# Varying a nanobody against acylphosphatase

A glutamate juts from a helix of acylphosphatase from Gammaproteobacteria, placing a negative charge beside a strand with exposed backbone. A nanobody is modelled against this site. All structures and binding effects described here are computed, not measured.

Target sequence: MSHICVKATVSGRVQRVGFRFHTAHEGLKHSLTGYARNEADGSVTVLMCGEERNVEALLAWLVQGPPTANVIQLVHEHVDWQAIDGFSIQ

Starting nanobody: EVQLVESGGGLVQAGGSLRLFCAASGFPFSVYAIAWLRQAPGKRREWVATINNNGNTYYADSVKDRFTISRDNAKNTVSLQMNSLKPEDTAIYFCARLYSSNTADVLSKVDYWGQGTQVTVSS

Here is the predicted structure of the unmutated complex.
């Protein structure tokens, strides 16, 4: 089907709890490229690019995140396609 | 397959109330924002209300304080309670999925539309 890029902002207790590492693992498992980046305001930005169904799977996972995190809010939007290798932690 | 099916439309006298429902299937409902839009005869489709994936609600000025949007993630439904209806509320009402949690410029962010349900308000 279509390949899309989505940028999500995840808020809550999501830094220093392994969130970015688990997100990158889940992203690669779903054959997605992108990154998970800590932001100065305590949130994590996740770019995820790939097949639409696989992006939706990662979005659904991000609602909960790993058990060490406490996700309070997930905001996302489509962004223009980005050619990215792998799924990095930033 | 993404599906959005509206129901609850009908004929009502001015001052009356209606409740519209939108049943969603084929996608992870809880991560998407859902909007209601409407189109009166001969007019462009206009935004009515949005409920985002976090439960926040937003309304067009013309319906604020009269309409209430809500969602039930367990039943994959969105509803629109419409009170104090006026003849100018007469339109086809569409349920729409938005590909963004950002509610600015809603019409440009619809990626799937329902078929619509007719609401007619007589004076």
């Amino acid at each position: 089907m279509s390949h899309i890029c989505v940028k999500a902002t995840v808020s809550g207790r999501v830094q220093r709890v392994g969130f970015r590492f688990h997100t990158a693992h889940e992203g690669l498992k779903h054959s997605l490229t992108g990154y998970a980046r800590n932001e100065a305001d305590g949130s994590v930005t996740v770019l995820m690019c790939g097949e639409e169904r696989n992006v939706e799977a990662l979005l659904a996972w991000l609602v909960q995140g790993p058990p060490t995190a406490n996700v309070i809010q997930l905001v996302h939007e489509h962004v223009d396609w980005q050619a990215i290798d792998g799924f990095s932690i930033q | 397959e993404v599906q959005l099916v509206e129901s609850g439309g009908g004929l009502v006298q001015a001052g009356g109330s209606l409740r519209l429902f939108c049943a969603a299937s084929g996608f992870p409902f809880s991560v998407y924002a859902i909007a209601w839009l409407r189109q009166a005869p001969g007019k462009r489709r206009e935004w009515v209300a949005t409920i985002n994936n976090n439960g926040n609600t937003y309304y067009a000025d013309s319906v604020k304080d009269r309409f209430t949007i809500s969602r039930d993630n367990a039943k994959n439904t969105v509803s629109l309670q419409m009170n104090s209806l006026k003849p100018e509320d007469t339109a086809i009402y569409f349920c729409a999925r938005l590909y963004s949690s950002n509610t600015a410029d809603v019409l440009s962010k619809v990626d799937y539309w329902g078929q619509g349900t007719q609401v007619t308000v007589s004076s």

Numbering is sequential along each chain, without an antibody scheme. The glutamate is target Glu56, and the strand runs from target Gln73 to His78. Each design makes a mutation in the reference, the best nanobody so far.

## Threonine in place of Ser101

In the binder's CDR3 loop, Ser101 touches target Val75 and hydrogen-bonds to the His76 backbone. What does threonine's extra methyl group do?

Prediction: The design ranks better and becomes the reference. Thr101 keeps those contacts and adds packing against target His76, although binder Asn54 loses touch with target Gln73 and Leu74. A branched side chain may suit this strand-like pairing.

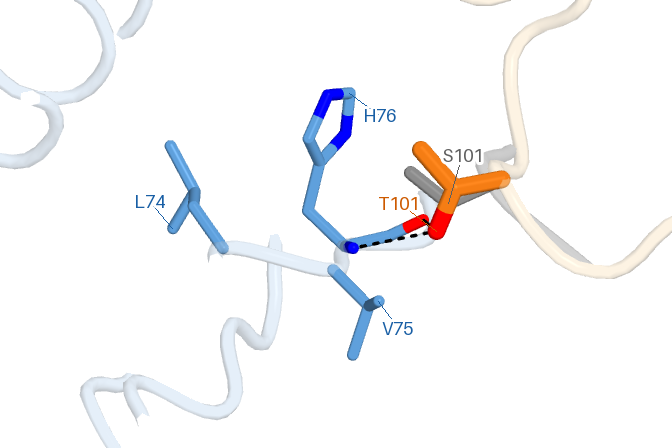
Threonine (orange) in place of Ser101 (gray), with target Leu74, Val75 and His76 (blue). Here and below, any dashes link polar atoms that lie close in one sampled model; a bond that most other predictions lack is treated as absent in the text.

## Asparagine in place of Thr101

Thr101 lies against target Val75 and His76, pairing with the latter's backbone. How does asparagine, also polar, compare?

Prediction: It ranks far worse, with no reliable placement on the target. The longer amide probably fits poorly where the backbones meet.

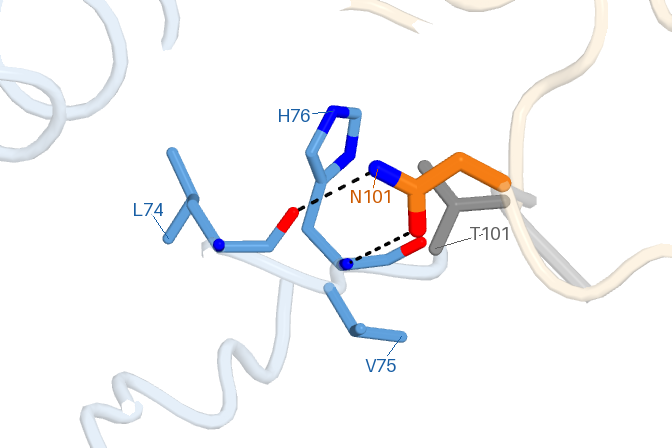
Asparagine in place of Thr101, with target Leu74, Val75 and His76.

## Leucine in place of Tyr112

Tyr112, in CDR3, only grazes target Glu52. Does changing it to leucine matter?

Prediction: The calculation disfavors leucine, and the binding position becomes uncertain. So faint a contact does not explain the result.

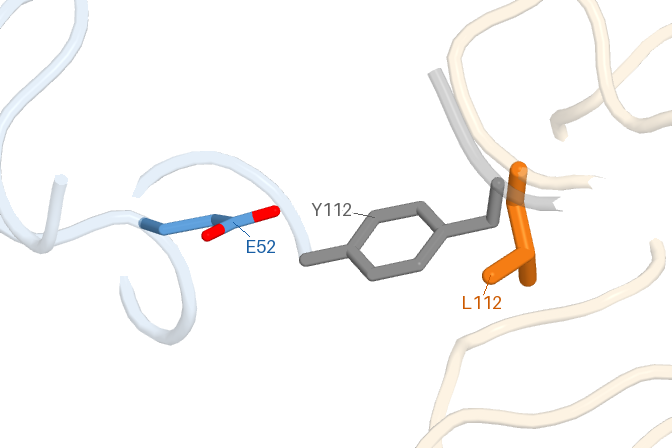
Leucine in place of Tyr112, with target Glu52.

## Alanine in place of Asn53

Asn53, in CDR2, hydrogen-bonds to the backbone of target Leu74. What follows from trimming it to alanine?

Prediction: Binding is predicted to be much weaker, and no convincing complex emerges. Alanine's side chain cannot hydrogen-bond, so CDR2 likely loses an anchor.

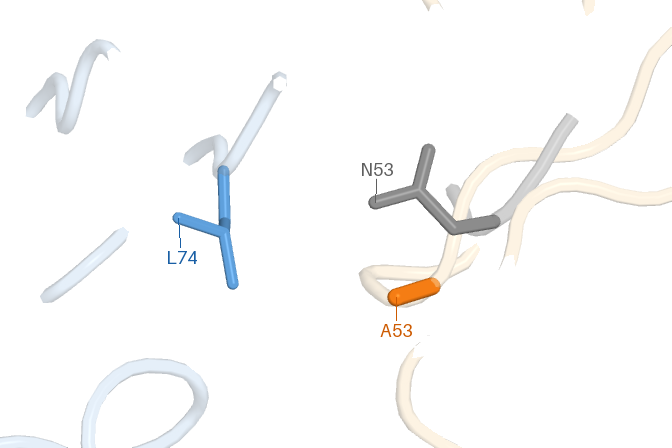
Alanine in place of Asn53, with target Leu74.

## Proline in place of Tyr99

Tyr99, in CDR3, rests on target His78, and their backbones share a hydrogen bond. How does rigid proline fare here?

Prediction: It ranks worse. Pro99 touches target His76 and Glu77 instead. Binder Arg97 loses its salt bridges to target Glu52 and Glu56, and binder Tyr32 stops packing against Glu56. Proline lacks a backbone NH, which may undo the pairing and shift the loop.

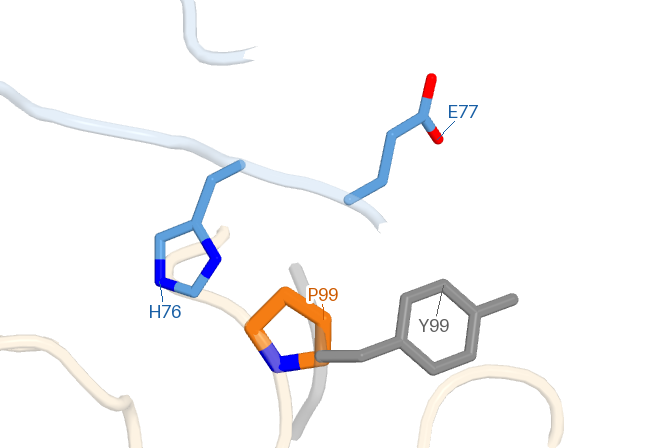
Proline in place of Tyr99, with target His76 and Glu77 and the old binder laid onto the new pose.

## Arginine in place of Tyr32

Tyr32, in CDR1, hydrogen-bonds to target Glu56 and lies against both it and His76. Does arginine suit this acidic neighborhood?

Prediction: The design is a far poorer predicted binder, without a dependable pose. Opposite charge apparently cannot replace the ring's fit.

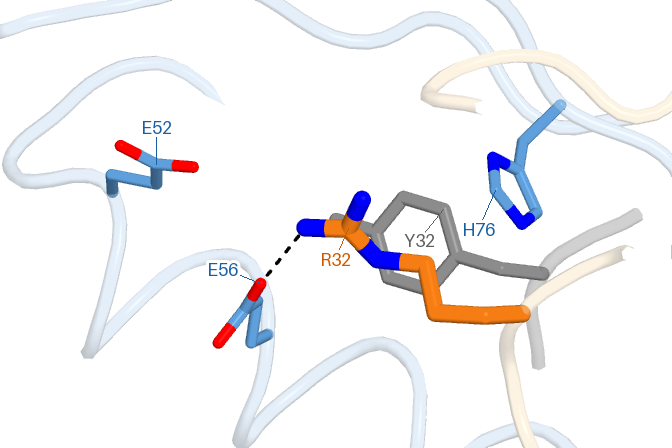
Arginine in place of Tyr32, with target Glu52, Glu56 and His76.

## Methionine in place of Val31

Val31, in CDR1, touches target Leu59 while its backbone hydrogen-bonds to target His76. What happens with methionine, a longer hydrophobic residue?

Prediction: The calculation strongly disfavors it and finds no clear binding arrangement. The space beside the helix may be too shallow.

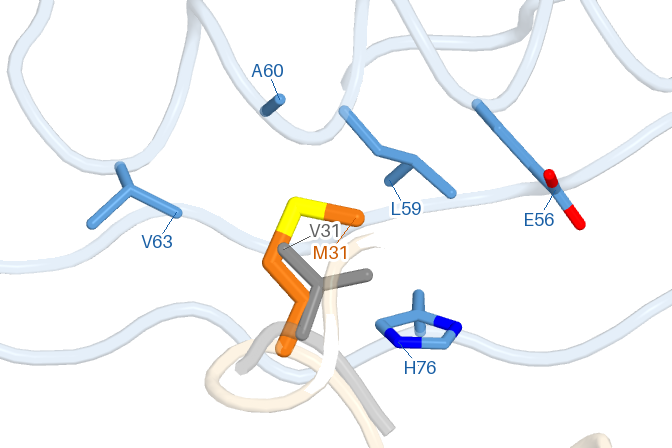
Methionine in place of Val31, with target Glu56, Leu59, Ala60, Val63 and His76.

## Serine in place of Asn53

Asn53 reaches the backbone of target Leu74 with its amide. Can serine's hydroxyl do the same job?

Prediction: Serine ranks far worse, leaving the complex ill defined. It is probably too short to bond from the same loop position.

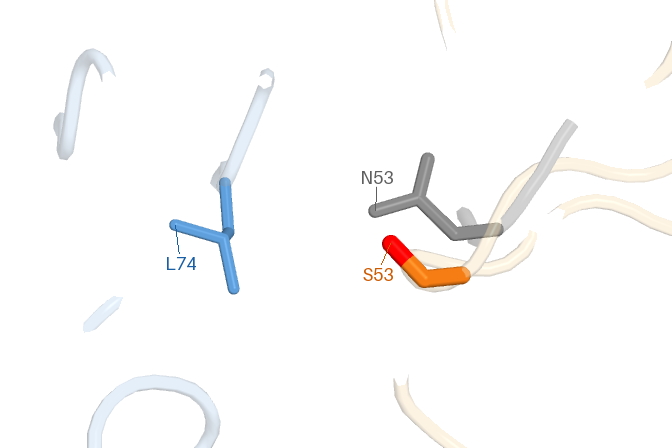
Serine in place of Asn53, with target Leu74.

## Aspartate in place of Tyr32

Tyr32 sits against target Glu56 and His76. How does a small acidic side chain compare?

Prediction: Aspartate is predicted to weaken binding greatly, and no trustworthy pose results. Lost ring packing and repulsion from target Glu56 are both plausible causes.

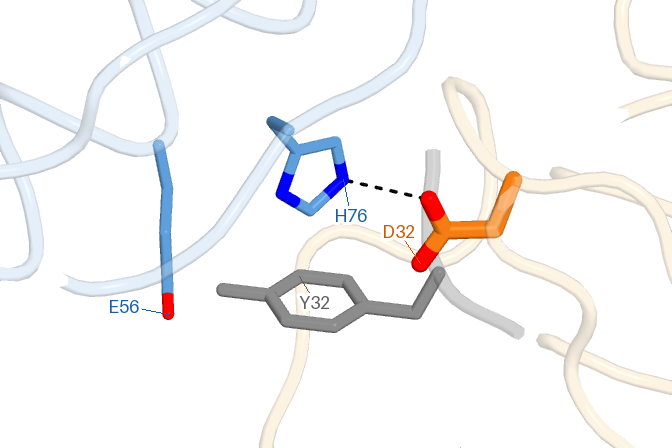
Aspartate in place of Tyr32, with target Glu56 and His76.

## Tryptophan in place of Val31

Val31 offers target Leu59 a small nonpolar surface. What does tryptophan's broad ring do there?

Prediction: The design ranks far worse and cannot be placed with confidence. As with methionine, crowding seems likely.

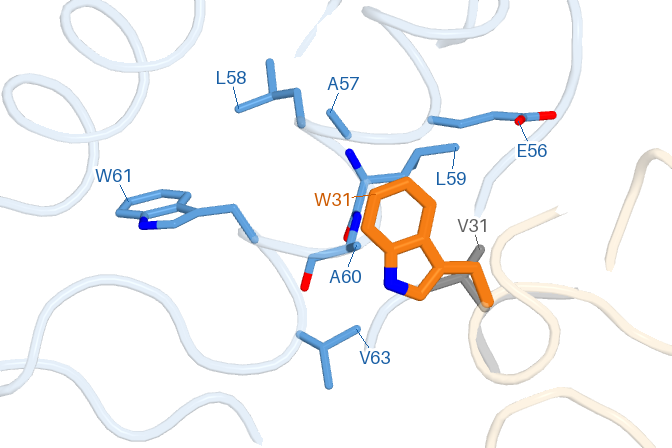
Tryptophan in place of Val31, laid onto the earlier design's pose, with target Glu56 through Trp61 and Val63.

## Threonine in place of Tyr99

Tyr99 meets target His78 through packing and a backbone hydrogen bond. What if its ring gives way to threonine?

Prediction: The design is predicted to bind more tightly, and Thr99 joins Thr101 in the reference. The same contacts persist, so they do not explain the gain. Threonine's preference for extended backbone may steady the pairing that proline loses.

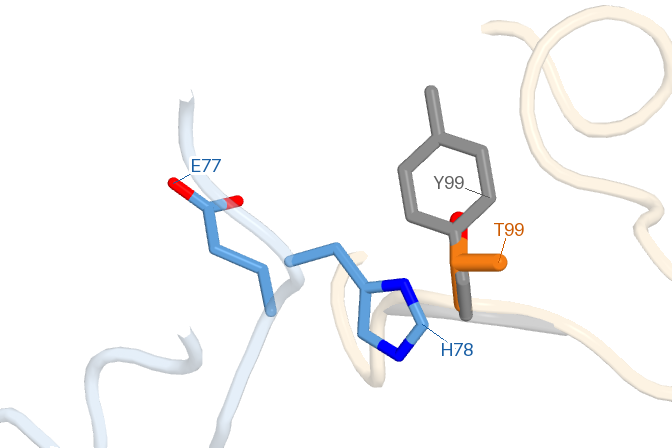
Threonine in place of Tyr99, with target Glu77 and His78.

## Leucine in place of Tyr112, alongside Thr99

In this reference, Tyr112 has no consistent target contact. How does leucine fare now?

Prediction: It again ranks worse. Leucine makes no lasting contact either, so the effect may be indirect, perhaps through tyrosine supporting the shape of CDR3.

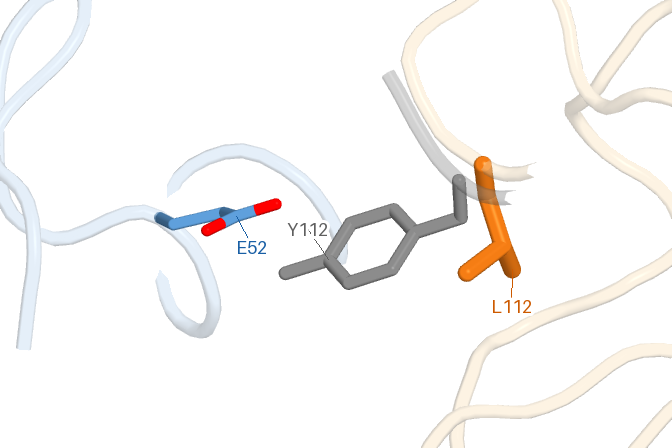
Leucine in place of Tyr112, with target Glu52.

## Glutamine in place of Asn53

Asn53 still bonds to the backbone of target Leu74. What happens when glutamine carries the same amide one carbon farther out?

Prediction: The design is a much poorer predicted binder. Gln53 keeps the hydrogen bond, but binder Arg97 loses its salt bridge to target Glu56. Accommodating the extra length may displace the nanobody, suggesting that reach matters as well as chemistry.

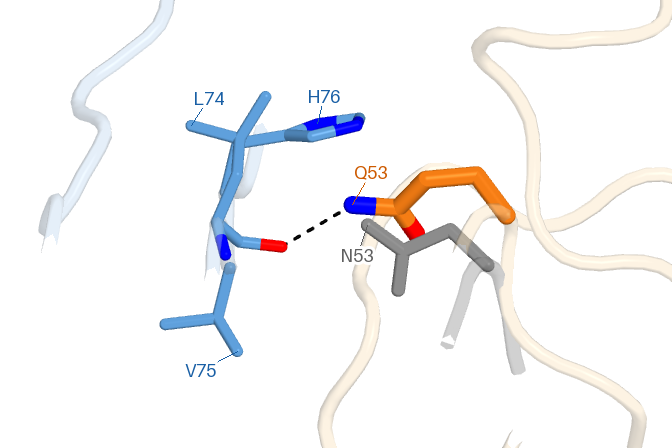
Glutamine in place of Asn53, with target Leu74, Val75 and His76.

## Isoleucine in place of Tyr32

Tyr32 both presses against target Glu56 and hydrogen-bonds to it. Can nonpolar isoleucine serve here?

Prediction: Isoleucine is heavily disfavored by the calculation, with no settled pose. Taken with arginine and aspartate, this suggests a need for tyrosine's combination of ring and hydroxyl.

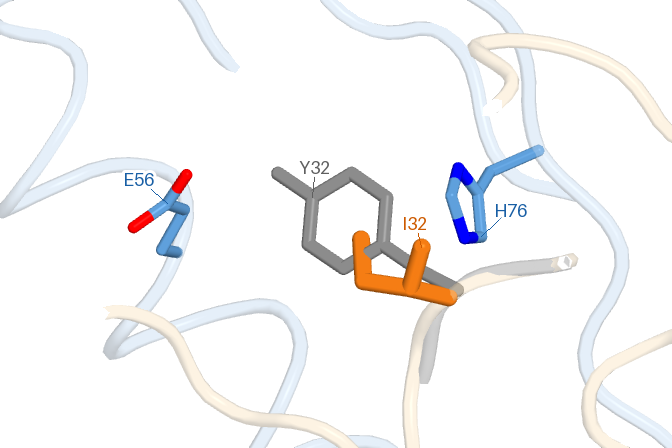
Isoleucine in place of Tyr32, laid onto the earlier design's pose, with target Glu56 and His76.

## Aspartate in place of Ser100

Ser100, in CDR3, touches and hydrogen-bonds to target Glu77. What does aspartate's negative charge change?

Prediction: The design ranks about the same, so the reference keeps serine. Asp100 lies against target Glu77 despite their like charges and bonds to the His78 backbone. Binder Thr99 loses its backbone bond to that histidine, while binder Asn54 regains contact with target Gln73. Gains and losses may cancel.

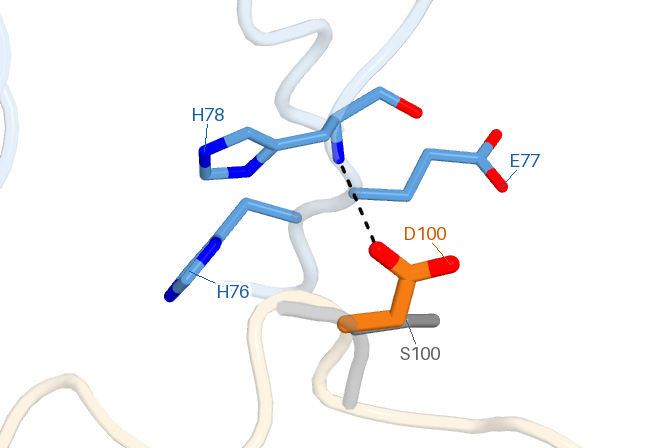
Aspartate in place of Ser100, with target His76, Glu77 and His78.

## Threonine in place of Arg97

Arg97, in CDR3, forms salt bridges with target Glu52 and Glu56. How does threonine compare at this position?

Prediction: The nanobody is predicted to bind far more weakly, and its placement is unreliable. Short, neutral threonine presumably leaves the acidic patch without a countercharge.

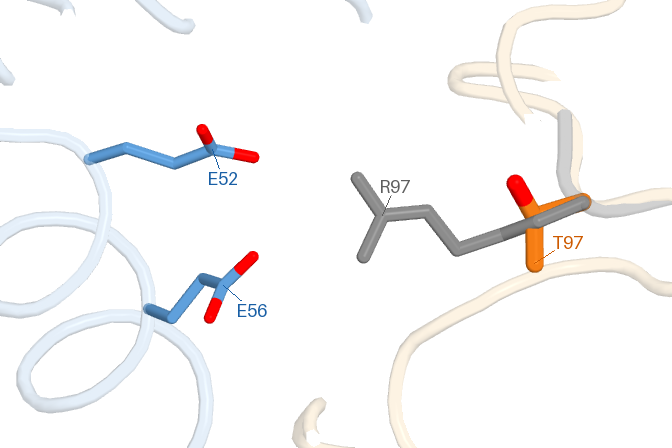
Threonine in place of Arg97, laid onto the earlier design's pose, with target Glu52 and Glu56.

## Threonine in place of Pro28

Pro28, in CDR1, leans on target Glu56. What comes of exchanging its rigid ring for threonine?

Prediction: The calculation favors this design, which becomes the reference. Thr28 retains the packing and hydrogen-bonds to target Glu56 through both backbone and side chain. The gain probably comes from the NH and hydroxyl that proline lacks.

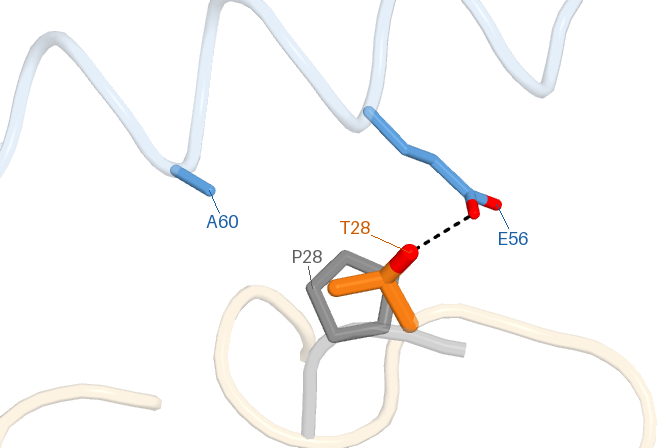
Threonine in place of Pro28, with target Glu56 and Ala60.

## What the target wants from a binder

The best design carries threonine in place of Pro28, Tyr99 and Ser101, and ranks far better than the starting nanobody.

Its sequence: EVQLVESGGGLVQAGGSLRLFCAASGFTFSVYAIAWLRQAPGKRREWVATINNNGNTYYADSVKDRFTISRDNAKNTVSLQMNSLKPEDTAIYFCARLTSTNTADVLSKVDYWGQGTQVTVSS

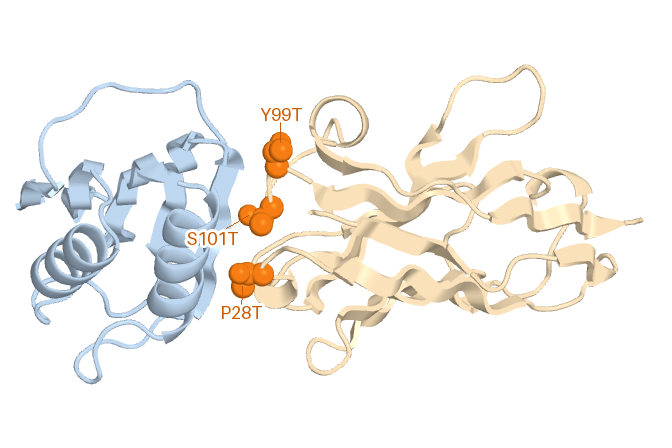
The final complex, with the target pale blue, the binder pale orange and the side chains that differ from the start as orange spheres.

At the target's helix, the predictions favor surrounding Glu56 with hydrogen-bond donors and positive charge. Binder Thr28, Tyr32 and Arg97 supply these, and the latter two also reach target Glu52. Compact, nonpolar Val31 on the binder suits target Leu59 and Ala60.

Along the strand, they favor backbone pairing, with binder threonines at 99 and 101 facing target His78 and His76, and an amide of asparagine's length at binder position 53 reaching target Leu74. Binder position 100 accepts serine or aspartate.

For tighter predicted binding, avoid bulk at binder position 31, a shorter or longer side chain at 53, proline at 99 and asparagine at 101. Keep the binder's Tyr32 and Arg97, and also Tyr112, even though it scarcely meets the target.